# Side-chain swaps in a minibinder against a PIN domain-containing protein

The target is a PIN domain-containing protein from Alcaligenaceae.

Target sequence: MVSDSSSTGAPVPAALAAARRAPHYLVLDACVLMSSILRPLLLDVADAGFFRPIWSARIGQEWRRNAARIWAVAPEQLDAQWADMTARFPDADPGDLSAYEAGLRYSDEKDWHVIAAGLASRARSTSQMTPEVRVLTWNLKDFNKGELKRQGLTAWDPDRQLSAWLEQSPEPMLPLLMTVRTHALARGRDEPVAQTLKRERLFRCGRLLATMEGVAA

Starting binder: MKKSSRDKRRELLRQIFRLMIKLFQATNEEFVKELKELELLIKAFDDASGKGNDDDDDEDDERFKVFVADFKEALKALKKAHKKRKKK

Predicted complex (target, then binder):
């Protein structure tokens, strides 16, 4: 369905303003995708238009391998889940990464493919404005900041990223954050969202919500 | 001395925002009660917004209407999930 891009009468003024900004691509490291709370939250945030998720065959392999070990589930179930994610975001995988690993030296070699996915996604982009590309990972120390900067990339953890979105755009982010309660319930945890955010290491995000509660009072 | 229709809608929106934030801290036993109160406030806001008036600043009102609509959708999903947890 390509007629959606015609934008006749469907976009609100905020959507037009967003169309004038550089697209924001986030490479989702396998460790970020491991959480059964954070993963669906981030993908819903992507559906809301905050960013395009970027991954690769290698990231998918790492995710499935780690999930099989930790969750003790059948490989076929994990293959199906990964297939569903890629069908939901068919532009997330930029393809061949080999050319983009060749110039990397200072970041941890096991994570070069994550950086390369970001570089390939930017090079492949057909956007009029060059995308802003960021690696989203819990393992920030594995990514050399100088090397990323020379490549025009940044790396943030999920807490920083979600907090920035919540601070900048609370109206669309608050409904998305409330879905965290639904995901926790599916895991058998009937608890306040604030508690789930703590479990997910989203401490800054949780403090920002608490500040909003105090101002609203 | 008379507040505009816009001032009344903004006061309702402040109350909606306050209660929505409070729901992030709500335990299971308080959640259903707080949600019912929020739904009443949202209805009052929708009623005040649907009156069609001569307010000049439609951009802020439209942004808040979108915000309220988005939150209503998230709450529908959550209500369904909460009812399933009650084993009915």
């Amino acid at each position: 369905m390509v007629s959606d891009s015609s934008s006749t009468g469907a976009p609100v003024p905020a959507a037009l303003a967003a169309a004038r900004r550089a697209p924001h691509y986030l490479v989702l490291d396998a460790c970020v995708l491991m959480s059964s709370i954070l993963r669906p939250l981030l993908l819903d945030v992507a559906d809301a238009g905050f960013f395009r998720p970027i991954w690769s065959a290698r990231i998918g392999q790492e995710w499935r391998r780690n999930a099989a070990r930790i969750w003790a589930v059948a490989p076929e179930q994990l293959d199906a889940q990964w297939a569903d994610m890629t069908a939901r975001f068919p532009d997330a995988d930029p393809g061949d990464l080999s050319a983009y690993e060749a110039g990397l030296r200072y970041s941890d070699e096991k994570d070069w493919h994550v950086i390369a996915a970001g570089l390939a996604s930017r090079a492949r982009s057909t956007s009029q404005m060059t995308p802003e590309v960021r690696v989203l990972t819990w393992n920030l120390k594995d990514f050399n900041k100088g090397e990323l900067k020379r490549q025009g990339l940044t790396a943030w953890d999920p807490d920083r990223q979600l907090s920035a979105w919540l601070e900048q755009s609370p109206e669309p982010m608050l409904p998305l954050l409330m879905t965290v309660r639904t995901h926790a319930l599916a895991r058998g945890r009937d608890e306040p969202v604030a508690q789930t955010l703590k479990r997910e290491r989203l401490f800054r995000c949780g403090r920002l919500l608490a500040t909003m509660e105090g101002v609203a009072a | 001395m008379k507040k505009s229709s816009r001032d009344k809608r903004r006061e309702l929106l402040r109350q909606i925002f306050r209660l929505m934030i409070k729901l992030f801290q709500a335990t299971n036993e308080e959640f259903v009660k707080e949600l019912k109160e929020l739904e009443l406030l949202i209805k009052a806001f929708d009623d005040a917004s649907g009156k069609g008036n001569d307010d000049d600043d439609d951009e802020d009102d439209e942004r808040f209407k979108v915000f309220v609509a988005d939150f209503k959708e998230a709450l529908k999903a959550l209500k369904k999930a909460h009812k399933k947890r009650k084993k009915k």

Every structure and binding outcome here is a computed prediction, and none has been measured in an assay.

## Design 1: Gln25Tyr

Gln25, in the binder's first helix, only grazes target Pro192, Ala194 and Glu213. Under Gln25Tyr, predicted binding is better, and this becomes the template, the design that further swaps build on.

The tyrosine rests against target Ala194 and Glu213 and hydrogen-bonds to the Ala210 backbone. It probably helps by pairing a broad ring with a hydroxyl that can anchor it.

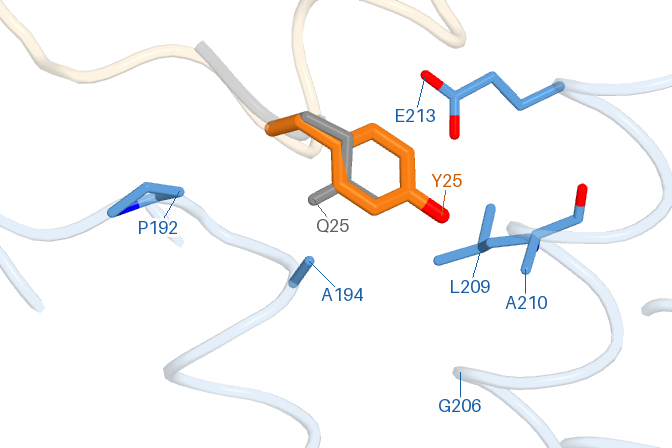
Gln25Tyr near target Ala194, Ala210 and Glu213, with the old side chain gray, the new one orange and target residues blue. These views use one predicted model apiece and draw its polar contacts as dashes; the discussion ignores those that don't recur across predictions.

## Design 2: Phe24Val

Binder Phe24 sits among target Leu174, Leu177, Met178, Val193 and Leu209, with backbone hydrogen bonds to Val193 and Ala194. Basically, Phe24Val pushes predicted binding nowhere, so the template stays.

Valine loses target Leu174, Leu177 and Met178 but keeps the backbone bonds and touches Val193, Ala194 and Leu209. That may matter more than the ring's reach.

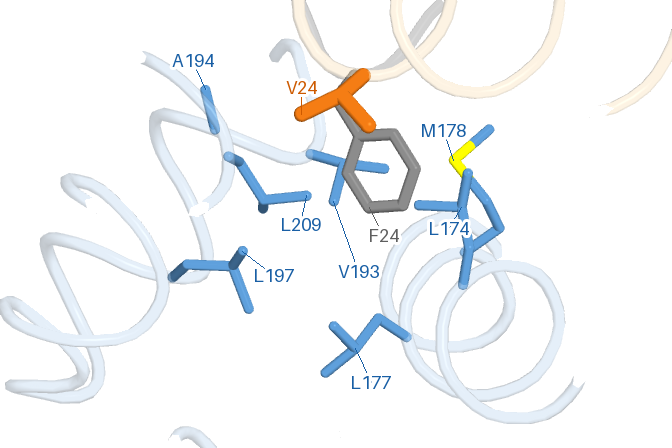
Phe24Val with target Leu174, Met178, Val193 and Leu209.

## Design 3: Ile21Ala

Ile21, in the binder's first helix, contacts target Leu174, Met212 and Glu213. Ile21Ala yields a far looser binder in the prediction and is dropped.

Alanine just brushes target Glu213. A lone methyl presumably leaves the greasy Leu174 and Met212 surface uncovered.

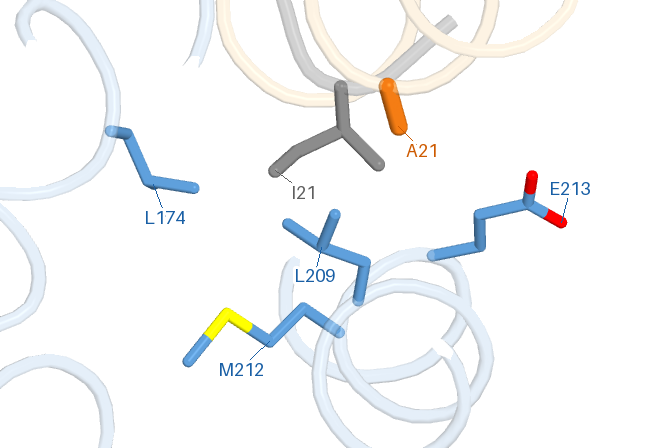
Ile21Ala with target Leu174, Met212 and Glu213.

## Design 4: Tyr25Glu + Ala26Leu

Binder Tyr25 meets target Ala194, Ala210 and Glu213, while Ala26, in the following loop, hydrogen-bonds through its backbone to target Arg181. Under this pair, predicted binding is far worse, and neither swap is kept.

The binder cannot be placed reliably, so there are no contacts to read. Losing the ring and putting an acid near target Glu213 could be responsible, but the leucine may contribute.

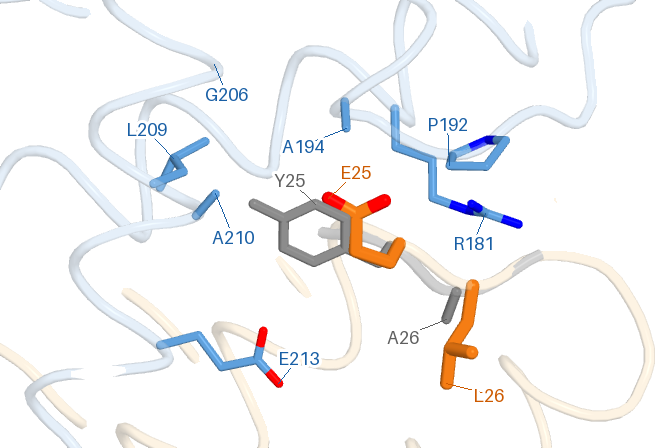
Tyr25Glu + Ala26Leu with target Arg181, Ala194 and Glu213.

## Design 5: Ile21His + Phe24Trp

Binder Ile21 and Phe24 share target Leu174 and reach Met212 and Met178, respectively. Basically, these swaps push predicted binding sharply downward, and the template stands.

The modelled placement is again uncertain. Histidine may be too polar for this patch, or tryptophan too large, and the pair cannot tell us which.

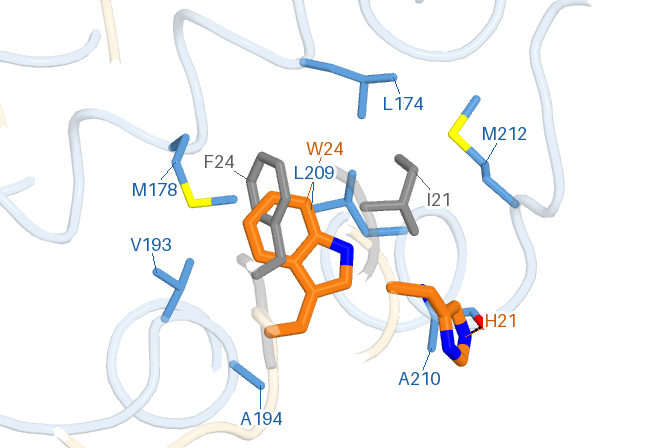
Ile21His + Phe24Trp with target Leu174, Met178 and Met212.

## Design 6: Met20Trp + Phe67His

Binder Met20 touches target Leu174 and Pro175, and Phe67, in the binder's third helix, touches target Glu171 and Pro175. The pair yields a binder predicted to be about equivalent to the template and is not adopted.

Tryptophan adds target Met178 and a hydrogen bond to the Leu174 backbone, while histidine loses Pro175. Gain and loss may cancel, or both may be minor.

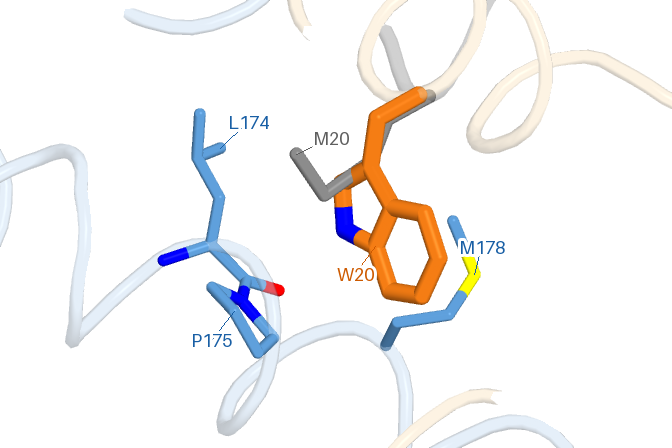
Met20Trp with target Leu174, Pro175 and Met178.

## Design 7: Ala26Val + Ala77Val

Binder Ala26 has its backbone bond to target Arg181, and Ala77, in the third helix, skims target Thr182. Under these swaps, predicted binding is essentially unaffected, so both alanines stay.

Val26 keeps the bond, which needs no particular side chain, and Val77 makes no lasting contact. The added bulk seems to find nothing to cover.

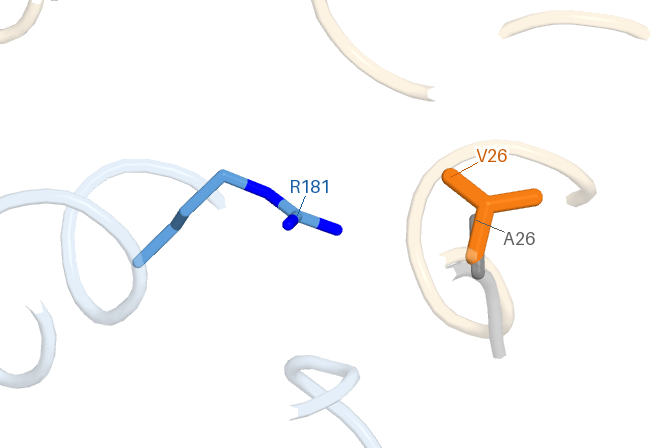
Ala26Val beside target Arg181.

## Design 8: Ala74Gly

Ala74, in the binder's third helix, lightly touches target Pro175 and Thr179. Basically, Ala74Gly leaves predicted binding where it was, and the template is unchanged.

Glycine has no stable contact, while binder Phe67 picks up target Pro172. The methyl apparently contributes little.

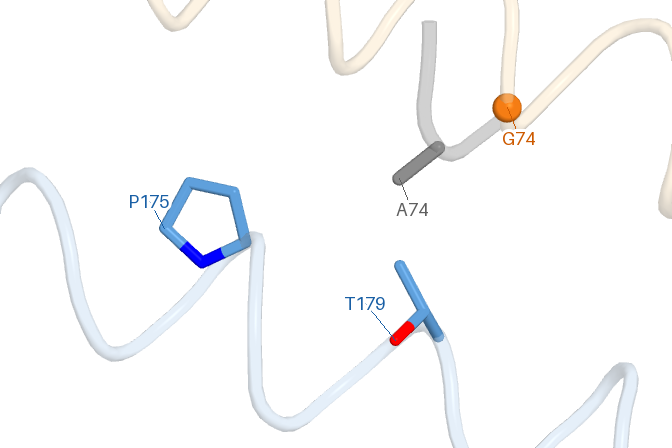
Ala74Gly with target Pro175 and Thr179.

## Design 9: Phe64Tyr

Phe64, also in the binder's third helix, grazes target Glu171. Phe64Tyr yields a predicted match for the template and is set aside.

The tyrosine is just as marginal, and its hydroxyl seems to find no partner.

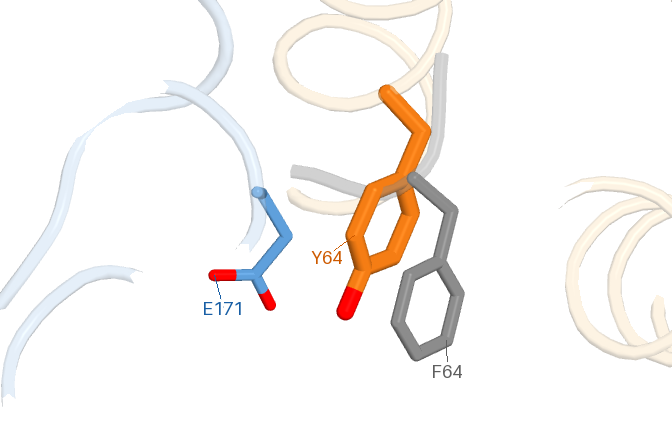
Phe64Tyr beside target Glu171.

## Design 10: Ile21Phe + Leu78Ile

Binder Ile21 covers target Leu174, Met212 and Glu213, and Leu78, in the third helix, lies against target Met178, Arg181 and Thr182. Under this pair, predicted binding is better, making it the new template.

Phe21 keeps the old partners and adds target Leu209 and Ala216. Ile78 touches what leucine did, and binder Met20 loses target Pro175. Fuller hydrophobic coverage at 21 is a plausible explanation and fits the alanine result, though neither swap is tested alone.

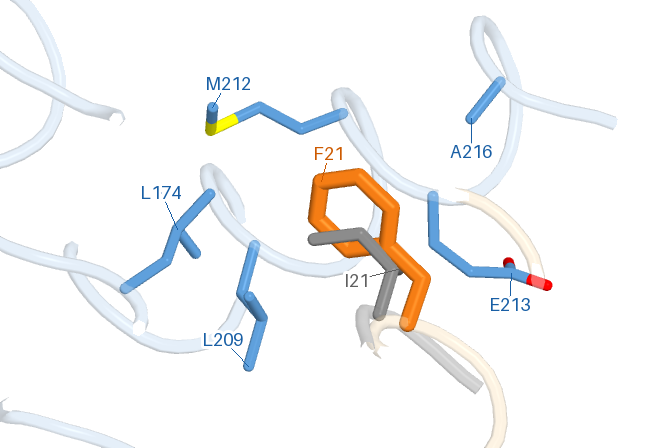
Ile21Phe with target Leu174, Leu209, Met212, Glu213 and Ala216.

## Design 11: Leu23Phe + Phe71Ile

Leu23, in the binder's first helix, touches target Met178, and Phe71, in the third, touches target Pro175 and Met178. Basically, this exchange moves predicted binding nowhere and is not carried forward.

Phe23 adds target Arg181, while binder Met20 and Ala74 gain Met178. Both Ile71 and Ala74 lose target Pro175, so the packing looks redistributed rather than improved.

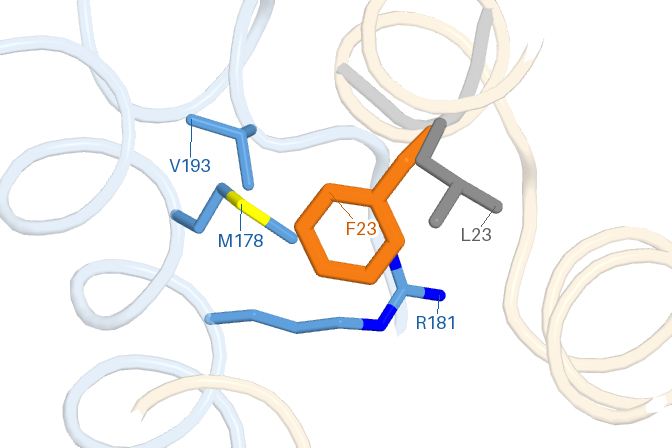
Leu23Phe with target Met178 and Arg181.

## Design 12: Leu23Met

Binder Leu23 leans on target Met178. Leu23Met yields a looser binder in the prediction, so leucine stays.

Methionine still reaches target Met178, but binder Asp70 loses target Pro175 and binder Ile78 loses target Arg181. A flexible chain may brace the interface less well than leucine or a ring.

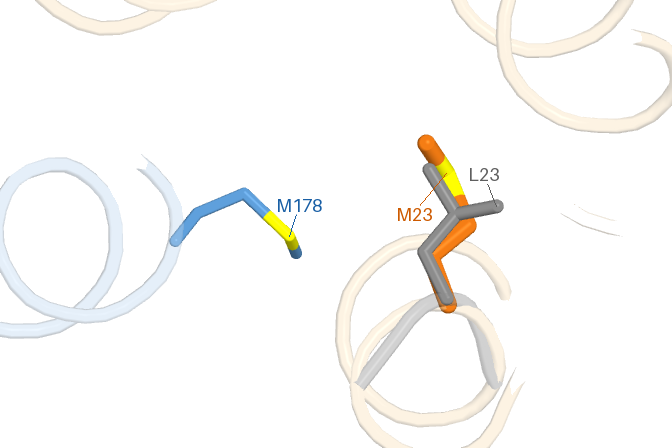
Leu23Met beside target Met178.

## Design 13: Tyr25Asp + Ile78Val

Binder Tyr25 holds target Ala194, Ala210 and Glu213, while Ile78 meets target Met178, Arg181 and Thr182. Under these swaps, predicted binding is far worse, and both are discarded.

Asp25 gives up the tyrosine's contacts and puts a negative charge near target Glu213. Val78 loses target Met178, and the salt bridge from binder Arg63 to target Glu171 disappears. Repulsion would fit design 4 too, although both acids arrive with a second swap.

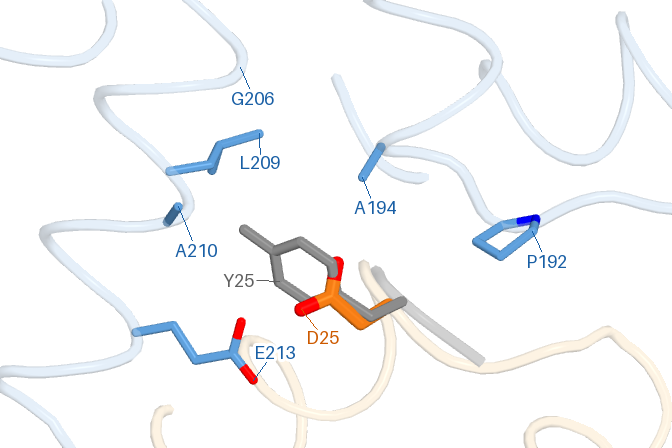
Tyr25Asp with target Ala194, Ala210 and Glu213.

## Design 14: Asp60Glu + Ala77Glu + Arg85Tyr

Along the binder's third helix, Asp60 has no lasting target contact, Ala77 skims target Thr182, and Arg85 touches target Leu185. Basically, this trio pushes predicted binding upward, and it becomes the template.

Tyr85 spreads from target Leu185 onto the loop at Gly188 and Asp190, and binder Asn28 gains a backbone hydrogen bond to Asp190. Glu60 remains unengaged, and Glu77 only brushes target Thr179 and Thr182. Binder Phe71 and Ile78 lose target Pro175 and Thr182, respectively. The ring's wider footprint may explain the gain, but no design isolates it.

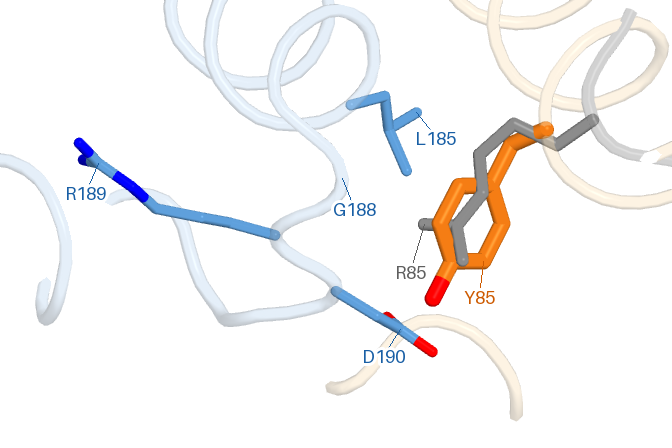
Arg85Tyr with target Leu185, Gly188 and Asp190.

## Design 15: Met20Leu

Binder Met20 now touches target Leu174. Met20Leu yields a binder predicted to be on par with the template, which stays.

Leucine keeps that contact, though binder Phe71 loses target Met178. Either hydrophobic chain seems adequate here.

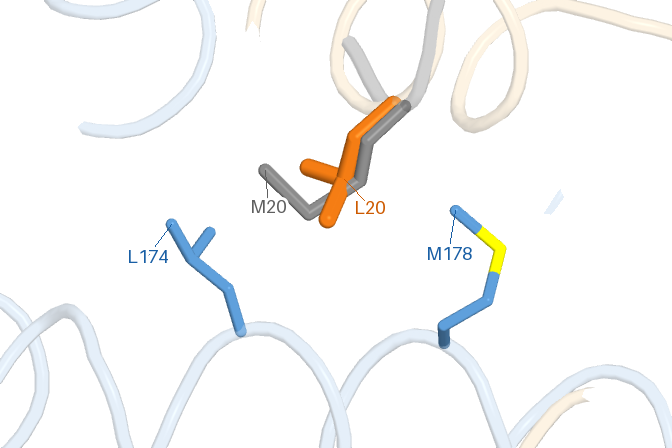
Met20Leu with target Leu174 and Met178.

## Design 16: Met20Leu + Ala74Ile

Binder Met20 and Ala74 rest on target Leu174 and Pro175, respectively. Under this pair, predicted binding is worse, so it is dropped.

Leu20 keeps its contact, Ile74 adds target Leu176 and Thr179, and binder Thr27 and Phe71 also gain contacts. However, hydrogen bonds from binder Leu23 to target Arg181 and from binder Tyr25 to target Ala210 vanish. Since Met20Leu alone is neutral, the isoleucine is the likely cause, perhaps by wedging the binder out of position.

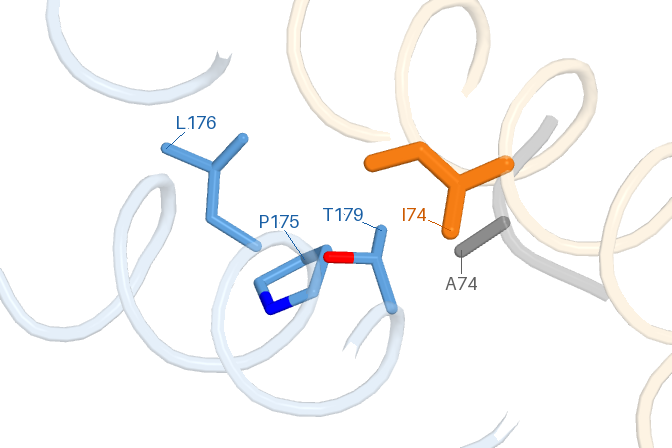
Ala74Ile with target Pro175, Leu176 and Thr179.

## Design 17: Phe31Leu + Ala74Ile

Phe31, in the binder's second helix, lies against target Arg181, and binder Ala74 against target Pro175. Basically, this pair pushes predicted binding downward and is not kept.

Leu31 retains target Arg181 and Ile74 adds Met178 and Thr179, but binder Ala81 loses target Leu185. Crowding at 74 would fit both isoleucine designs, although Phe31Leu may share the cost.

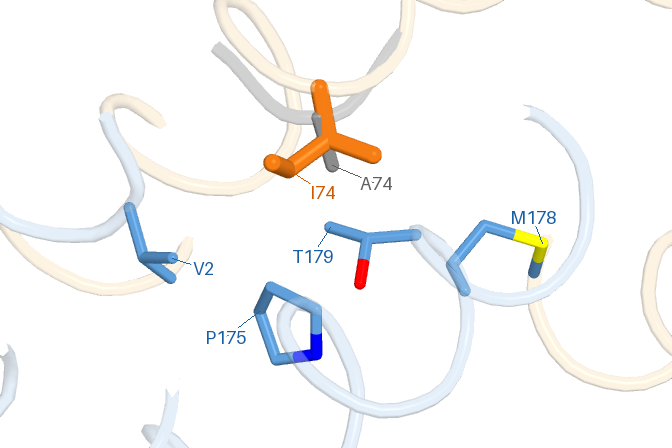
Ala74Ile with target Pro175, Met178 and Thr179.

## What this target wants from a binder

The best overall is design 14, carrying Ile21Phe + Gln25Tyr + Asp60Glu + Ala77Glu + Leu78Ile + Arg85Tyr. It is predicted to bind far better than the start, with a confidently modelled interface.

Final binder: MKKSSRDKRRELLRQIFRLMFKLFYATNEEFVKELKELELLIKAFDDASGKGNDDDDDEEDERFKVFVADFKEALKEIKKAHKKYKKK

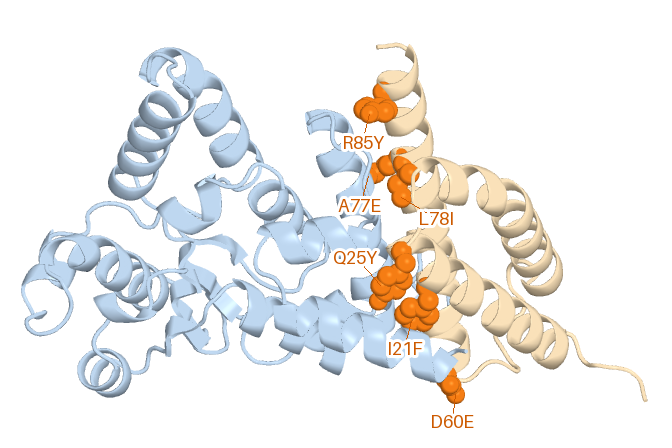
The final complex, with the target pale blue, the binder pale orange and side chains that differ from the start as orange spheres.

The predictions favor a first helix that covers the target's hydrophobic patch around Leu174, Met178, Leu209 and Met212. That means a large nonpolar side chain at binder position 21, with phenylalanine in the best design, and tyrosine at 25 to reach the target's Ala210 backbone. Position 24 accepts phenylalanine or valine, both keeping backbone bonds to target Val193 and Ala194. Leucine beats methionine at 23.

On the binder's third helix, the predictions favor a small residue at 74, leucine or isoleucine at 78 against target Met178 and Arg181, and probably tyrosine at 85 over the target's Asp190 loop. Binder positions 20 and 64 look tolerant.

They argue against shrinking binder position 21 to alanine or combining His21 with Trp24. With less certainty, since those swaps come in pairs, they also disfavor an acid at 25 beside target Glu213 and bulk at 74, where extra contacts come with weaker predicted binding.